Interviewer: The target is a bacterial DUF433 domain-containing protein: MSDNDLLSRISIDPNICFGKPCIRGHRIWVSLILDYLAGGTTIEEVLEAYPSIEREDVLACIAYGAEMVRDVFVELPLTKKKEASA

The starting nanobody, numbered sequentially along its chain, is: QVQLVESGGGLVQAGGSLRLSCAASGSISNIIRMGWYRQAPGKERELVAAILFYGSTDYADSVKGRFTISRDNAKNTVYLQMNSLKPEDTAVYYCNFIAEQRIGGRLRLVSYWGKGTPVTVSS

Backbone model:
């Protein structure tokens, strides 16, 4: 269950998938899988549509997304003054 | 609402053949996978055969060499030619289409199922 093992299932190569992150060996964009999931498609439904990939490949897409946002933060539109803990 | 309609099931003697057909009652765009599943009484539903958008096919081991999946793109119809039938092939056969649809601005996979066509293979 190592994140490093999952991330090894993702390839980034300028000559493959227009340089976008893909599932290794399958030319399937990580963004496509994440769009399906965000749209309500289950992991099982993805695997039925793409039988050449494994559950771990779908989890790798999720892990990649999590890794890409780990150090990103945005100011919320409704910024409120935080009350001091004092 | 689009419906899938199976036909071609029935009673056949062992060693015989049947051809199943499945068509949509309306238009379905961006179909990426068509397939046949079966379920015998008291057993779990299993994949029998699938044909992918790129043309590759996949078969359950128990039917390889005896069953052939094909499609007619002009009619949005999938077929299952079942040869050398055995009593173990007795089941209700369901067709399934998986299509890529945009719903609420998001891409989603949508699964369409038929109601099933019974196949009985007598010994």
């Amino acid at each position: 269950m190592s994140d490093n093992d999952l991330l090894s299932r993702i390839s980034i190569d300028p000559n493959i998938c227009f340089g976008k992150p893909c599932i290794r060996g399958h030319r399937i964009w990580v963004s496509l899988i994440l769009d399906y999931l965000a749209g309500g498609t289950t992991i099982e439904e993805v695997l039925e549509a793409y039988p050449s990939i494994e559950r771990e490949d779908v989890l790798a897409c999720i892990a990649y997304g999590a890794e890409m946002v780990r150090d990103v933060f945005v100011e919320l539109p409704l910024t409120k003054k935080k009350e001091a803990s004092a | 609402q689009v419906q899938l309609v199976e036909s071609g099931g029935g009673l056949v003697q062992a060693g015989g053949s049947l051809r199943l057909s499945c068509a949509a009652s309306g238009s379905i765009s961006n179909i990426i996978r068509m397939g046949w599943y079966r379920q015998a009484p008291g057993k779990e539903r299993e994949l029998v055969a699938a044909i992918l958008f790129y043309g590759s096919t996949d078969y359950a081991d128990s039917v390889k060499g005896r069953f052939t999946i094909s499609r007619d793109n002009a009619k949005n119809t999938v077929y299952l030619q079942m040869n050398s039938l055995k009593p173990e092939d007795t089941a209700v056969y369901y067709c399934n289409f998986i299509a890529e649809q945009r719903i609420g601005g998001r891409l989603r996979l949508v699964s369409y199922w038929g109601k099933g066509t019974p196949v009985t293979v007598s010994s």

All structures and binding effects here are computed predictions, not measurements.

Is p.Ile32Lys + p.Leu52Met + p.Leu107Tyr in the nanobody good or bad for binding?

Designer: Bad, by prediction. In the binder's CDR1, Ile32 rests against target Tyr50, whereas Lys32 only grazes it and Tyr36. Met52 settles on target Pro51 and Tyr107 reaches target Leu32, while binder Arg106 trades target Gly39 for a salt bridge with Asp35. Losing hydrophobic packing at binder position 32 may outweigh those gains, but the substitutions cannot be judged separately.

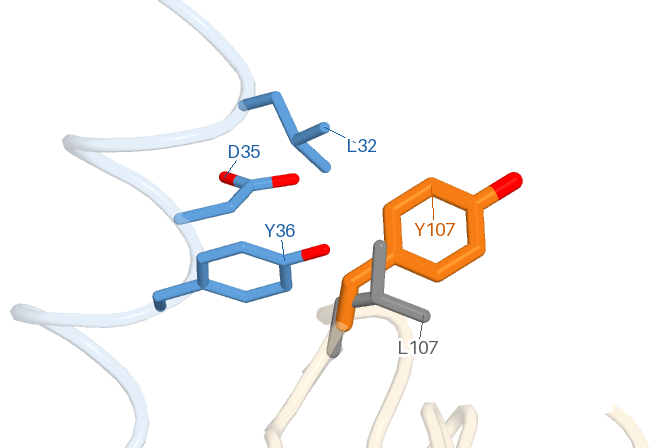
The p.Leu107Tyr site, with the old side chain gray, the new one orange, and target Leu32, Asp35 and Tyr36 blue. In every panel, a dashed line is a polar contact in that particular model; the text counts only contacts that most of the models share.

Interviewer: How does p.Arg108Pro change affinity?

Designer: It probably lowers it sharply. Arg108, in CDR3, lies against target Gly39, and the variant has no reliable modelled placement. Proline restricts the backbone and removes an amide hydrogen, so it may distort the stretch where binder Leu109 hydrogen-bonds to target Thr41.

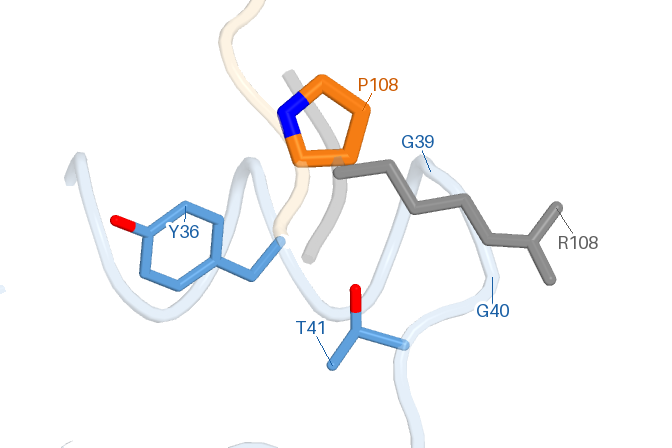
The p.Arg108Pro variant laid onto the earlier pose, with target Tyr36, Gly39 and Thr41.

Interviewer: After p.Glu100Val, does the nanobody bind more or less avidly?

Designer: Less avidly, the prediction suggests. Glu100 in CDR3 both leans on target Tyr36 and hydrogen-bonds to it. Valine's short, nonpolar side chain cannot make that bond, which plausibly explains the loss, although where this candidate sits is uncertain.

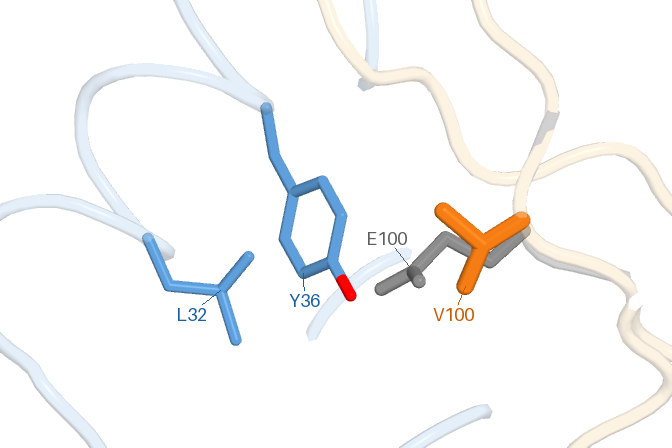
The p.Glu100Val site beside target Leu32 and Tyr36.

Interviewer: How does p.Leu52Glu + p.Arg108Ser + p.Leu109Phe stack up against the current lead, still the starting design?

Designer: Far behind on predicted binding. In the lead, Leu109 nestles among target Tyr36, Thr41 and Val46, Arg108 covers target Gly39, and Leu52 skims target Ala49 and Pro51. Phenylalanine may be too bulky for leucine's place, but with three substitutions and no dependable complex, that is conjecture.

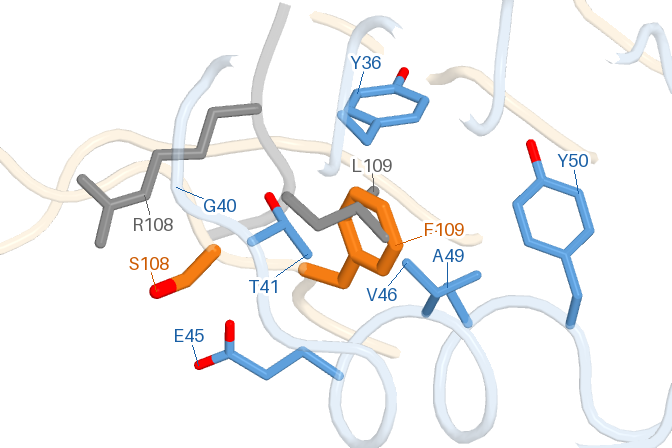
The p.Leu109Phe and p.Arg108Ser sites, with target Tyr36, Gly40, Thr41 and Val46.

Interviewer: Good or bad for binding: p.Asn30Arg?

Designer: Good, as modelled, and this becomes the current lead. Asn30 in CDR1 has no lasting contact, while the longer arginine brushes target Leu32, Tyr36 and Tyr50. Its reach toward those aromatic rings may help. The touches are light, though, and binder Leu109 loses target Val46, so the contacts explain the gain only partly.

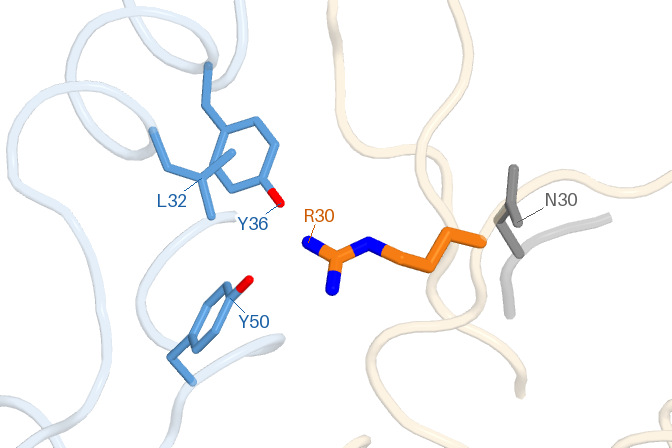
The p.Asn30Arg site with target Leu32, Tyr36 and Tyr50.

Interviewer: What does p.Arg30Lys + p.Leu107Met + p.Leu109Phe do to affinity?

Designer: It is expected to lower it greatly. Both binder leucines press on target Tyr36, and Arg30 grazes it, so three neighbours of one ring change together. No trustworthy arrangement emerges for their replacements. Phenylalanine at 109 is again a suspect, though never alone.

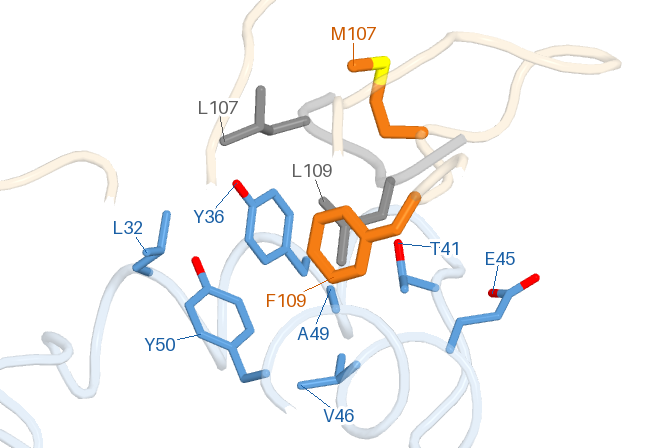
The p.Leu109Phe and p.Leu107Met sites, with target Leu32, Tyr36, Thr41 and Val46.

Interviewer: With p.Leu52Ala, is binding more or less avid?

Designer: More avid, the model suggests, so Ala52 joins Arg30 in the current lead. Leu52 in CDR2 sits against target Pro51 in the previous lead. Alanine gives up that contact, and binder Arg33 meets Pro51 instead. My inference is that trimming one side chain lets a neighbour settle better.

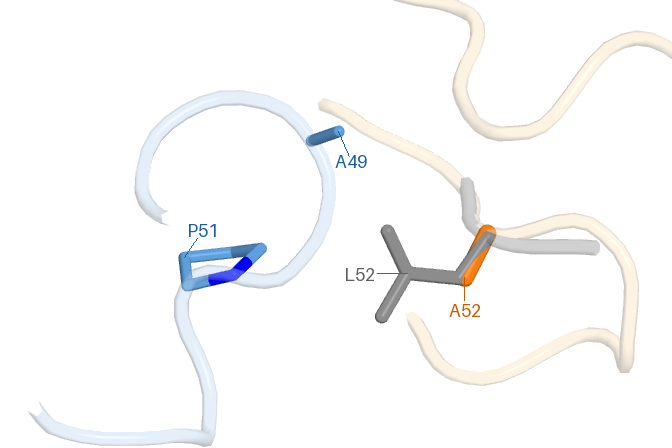
The p.Leu52Ala site near target Ala49 and Pro51.

Interviewer: Where does p.Ile32Gly stand against the current lead?

Designer: Far behind in computed binding. Binder Ile32 covers target Ala49 and Tyr50, and glycine, lacking a side chain, keeps neither contact. This single substitution argues that hydrophobic bulk matters here, though glycine may also loosen CDR1.

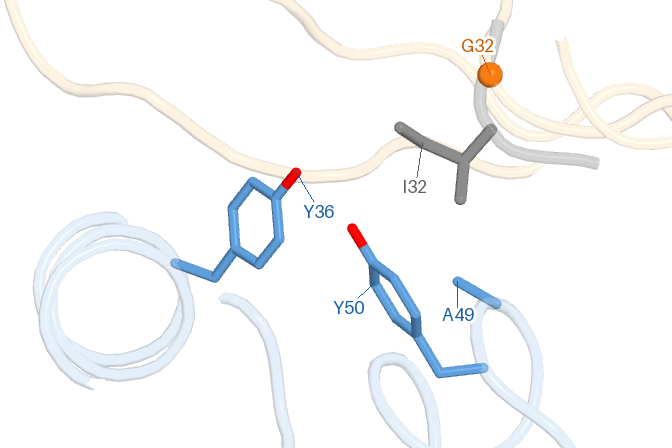
The p.Ile32Gly site with target Tyr36, Ala49 and Tyr50.

Interviewer: Is p.Arg33Pro + p.Arg106Gly + p.Leu107Val good or bad for binding?

Designer: Very bad, by prediction. In the lead, Arg33 lies on target Ala49 and Pro51, Arg106 on target Gly39, and Leu107 on target Tyr36. The candidate cannot be placed with confidence. Proline and glycine could reshape two loops, and valine has less reach than leucine, but no single cause stands out.

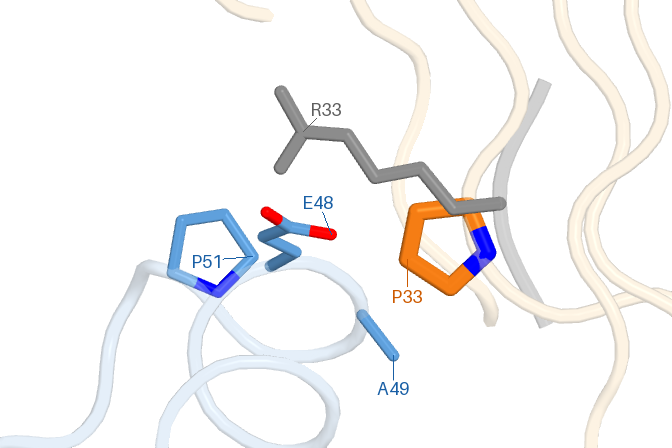
The p.Arg33Pro substitution laid onto the earlier pose, with target Glu48, Ala49 and Pro51.

Interviewer: How does p.Glu100Asp + p.Arg106Lys + p.Leu109Phe change affinity?

Designer: The predicted affinity falls steeply, and the binding geometry is unresolved. Aspartate keeps Glu100's charge but may be too short to hydrogen-bond to target Tyr36, while lysine keeps the charge beside target Gly39. Phenylalanine once more replaces the leucine on target Tyr36 and Thr41, which deepens my suspicion without proving it.

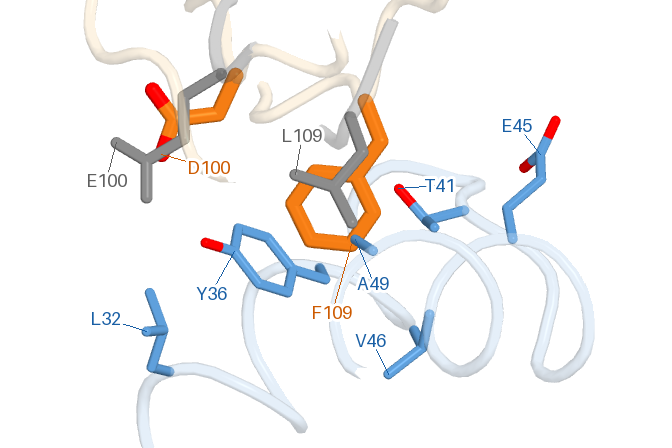
The p.Leu109Phe and p.Glu100Asp substitutions laid onto the earlier pose, with target Leu32, Tyr36 and Thr41.

Interviewer: After p.Ile32Leu + p.Leu107Ile + p.Leu109Ile, does it bind more or less avidly?

Designer: Apparently neither; modelled binding is about the same, so the lead stays. Binder Leu32 still covers target Ala49 and Tyr50. Ile107 keeps target Tyr36 and adds Asp35. Ile109 keeps its packing and backbone hydrogen bond and adds target Val46 and Ala49, while binder Arg33 loses Ala49. Aliphatic side chains of equal size seem tolerated together, but extra contacts need not bring a gain.

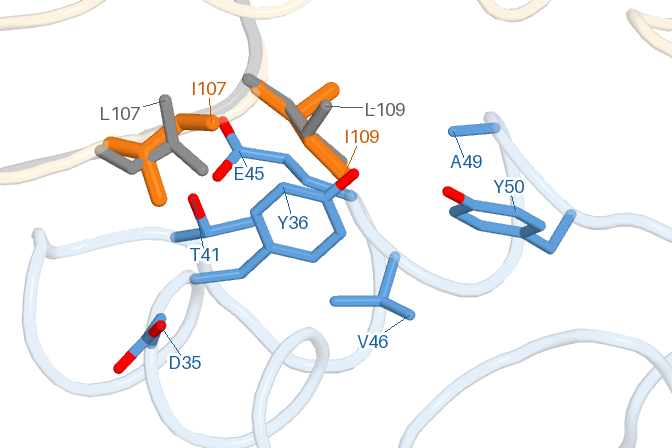
The p.Leu109Ile and p.Leu107Ile sites, with target Asp35, Tyr36, Thr41, Val46 and Ala49.

Interviewer: How does p.Phe53Tyr + p.Tyr54Asp + p.Arg106Leu compare with the current lead?

Designer: Ahead on predicted binding, and all three are carried forward. In CDR2, Tyr53 meets target Tyr50, where phenylalanine has no stable contact, and position 54 stays unengaged either way. Leu106 holds arginine's place on target Gly39, suggesting that this spot needs no positive charge. Binder Leu107 also gains target Asp35, and Arg33 lets go of target Pro51. The tyrosine pairing is an attractive explanation, but the credit belongs to the set.

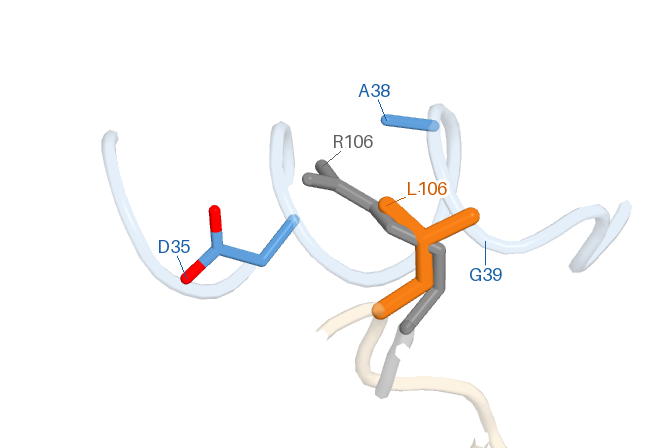
The p.Arg106Leu site with target Asp35, Ala38 and Gly39.

Interviewer: Good or bad for binding: p.Ile98Leu + p.Leu107Phe + p.Leu109Pro?

Designer: Very bad, as computed. Leu98 keeps target Ala49 but loses Glu48. Phe107 leaves target Tyr36 for Leu32 and makes a backbone hydrogen bond to Asp35. Pro109, with no amide hydrogen, still touches target Tyr36 but loses both packing and hydrogen bonding to Thr41. Binder Glu100 also shifts from target Tyr36 to Leu32, losing its hydrogen bond. The grip around Tyr36 appears to unravel.

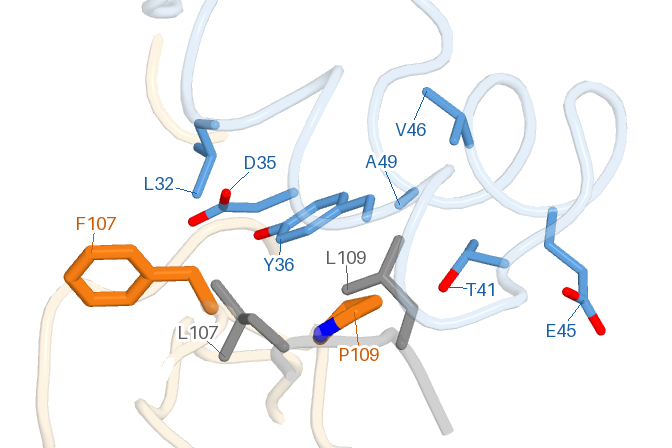
The p.Leu107Phe and p.Leu109Pro sites, with target Leu32, Asp35, Tyr36 and Thr41.

Interviewer: What does p.Arg102Tyr do to affinity?

Designer: It is expected to leave it about unchanged, and the lead keeps arginine. Although position 102 is in CDR3, neither side chain steadily engages the target, which probably explains why exchanging a charge for a ring matters so little.

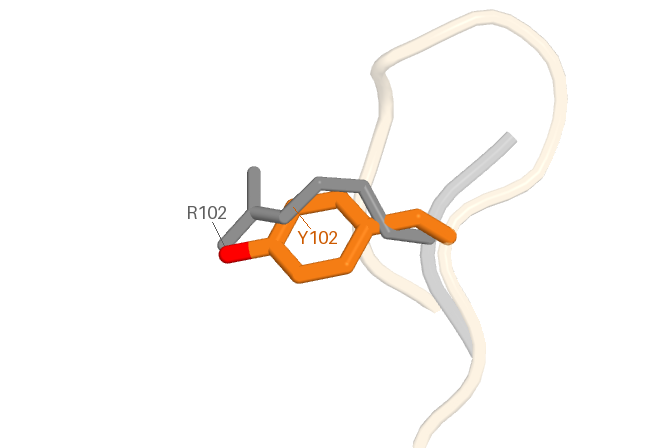
The p.Arg102Tyr site, with no target residue near enough to draw.

Interviewer: With p.Ile98Leu alone, is binding more or less avid?

Designer: Much less avid, according to the prediction. Both isomers lie against target Glu48 and Ala49, so the contacts do not explain it. Isoleucine branches closer to the backbone, and that shape may better support the base of CDR3.

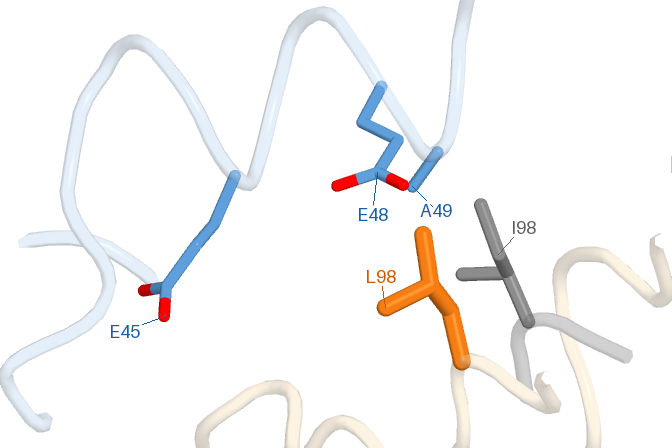
The p.Ile98Leu site with target Glu45, Glu48 and Ala49.

Interviewer: How does p.Leu106Lys + p.Arg108Glu + p.Leu109Met stack up against the current lead?

Designer: Far behind on modelled binding, with no convincing docked arrangement. The lead's Leu106 and Arg108 both touch target Gly39, and Leu109 holds target Tyr36 and Thr41. Glutamate may suit this acidic surface poorly, and flexible methionine may fit less snugly than a branched residue, but their effects are entangled.

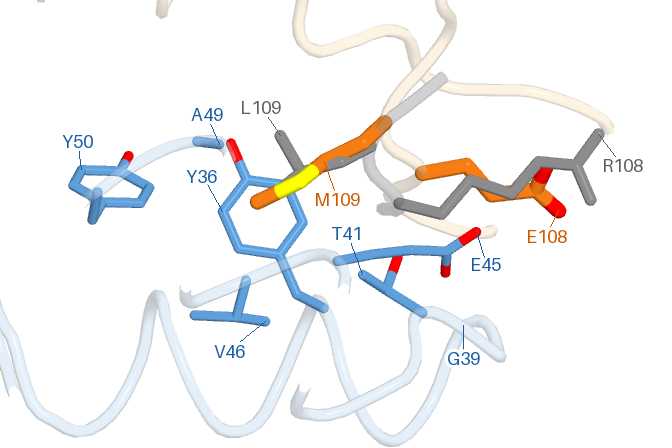
The p.Leu109Met and p.Arg108Glu sites, with target Tyr36, Gly39 and Thr41.

Interviewer: Is p.Arg33Lys good or bad for binding?

Designer: Neither, by prediction, so Arg33 stays. Lysine preserves the hydrogen bond to the backbone of target Glu48 and the contact with Ala49, and adds a salt bridge to Glu48. That bridge may simply repay the cost of taking water away from the two charges.

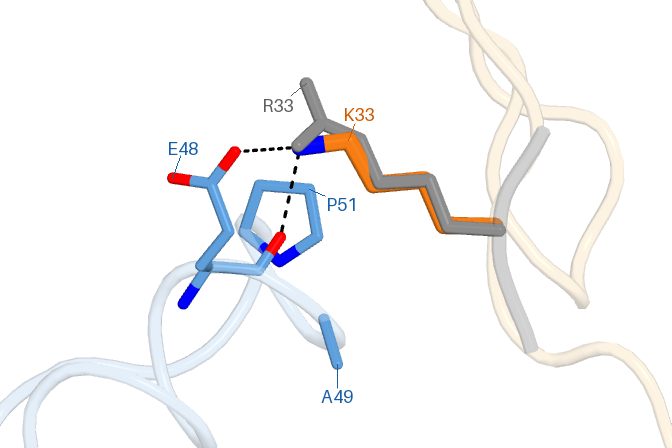
The p.Arg33Lys site with target Glu48, Ala49 and Pro51.

Interviewer: Which design comes out best overall?

Designer: The one carrying p.Asn30Arg + p.Leu52Ala + p.Phe53Tyr + p.Tyr54Asp + p.Arg106Leu. It is predicted to bind far better than the start, with a confidently modelled interface.

Its sequence is: QVQLVESGGGLVQAGGSLRLSCAASGSISRIIRMGWYRQAPGKERELVAAIAYDGSTDYADSVKGRFTISRDNAKNTVYLQMNSLKPEDTAVYYCNFIAEQRIGGLLRLVSYWGKGTPVTVSS

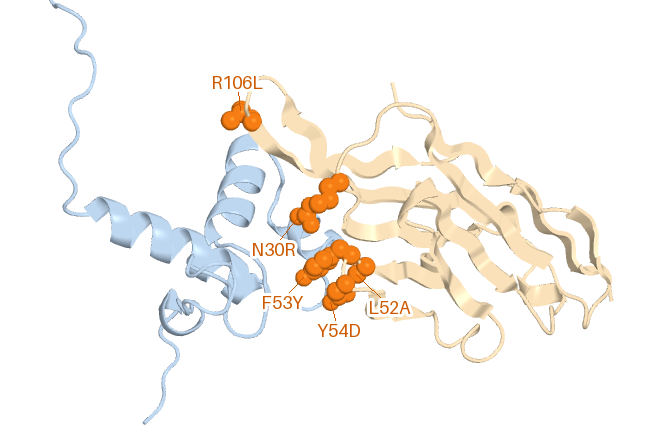
The whole final complex, with the target pale blue, the binder pale orange, and side chains that differ from the start as orange spheres.

Interviewer: What does this target want from a binder?

Designer: The predictions favor a CDR3 gathered around target Tyr36. That means Glu100 for hydrogen bonding, and leucine or isoleucine at 107 and 109, with the backbone of 109 bonded to target Thr41. Binder Leu106 and Arg108 cover target Gly39.

Along target Glu48, Ala49 and Tyr50, they favor isoleucine specifically at binder position 98, an aliphatic side chain at 32, and arginine or lysine at 33. The gains come mostly around this core, from arginine at 30, a small residue at 52, and Tyr53, Asp54 and Leu106 as a group.

They disfavor glycine at 32, leucine at 98, valine at 100 and proline at 108, each on its own. Phenylalanine, methionine or proline at 109 and aromatic rings at 107 also look best avoided, though that evidence comes only from combined substitutions.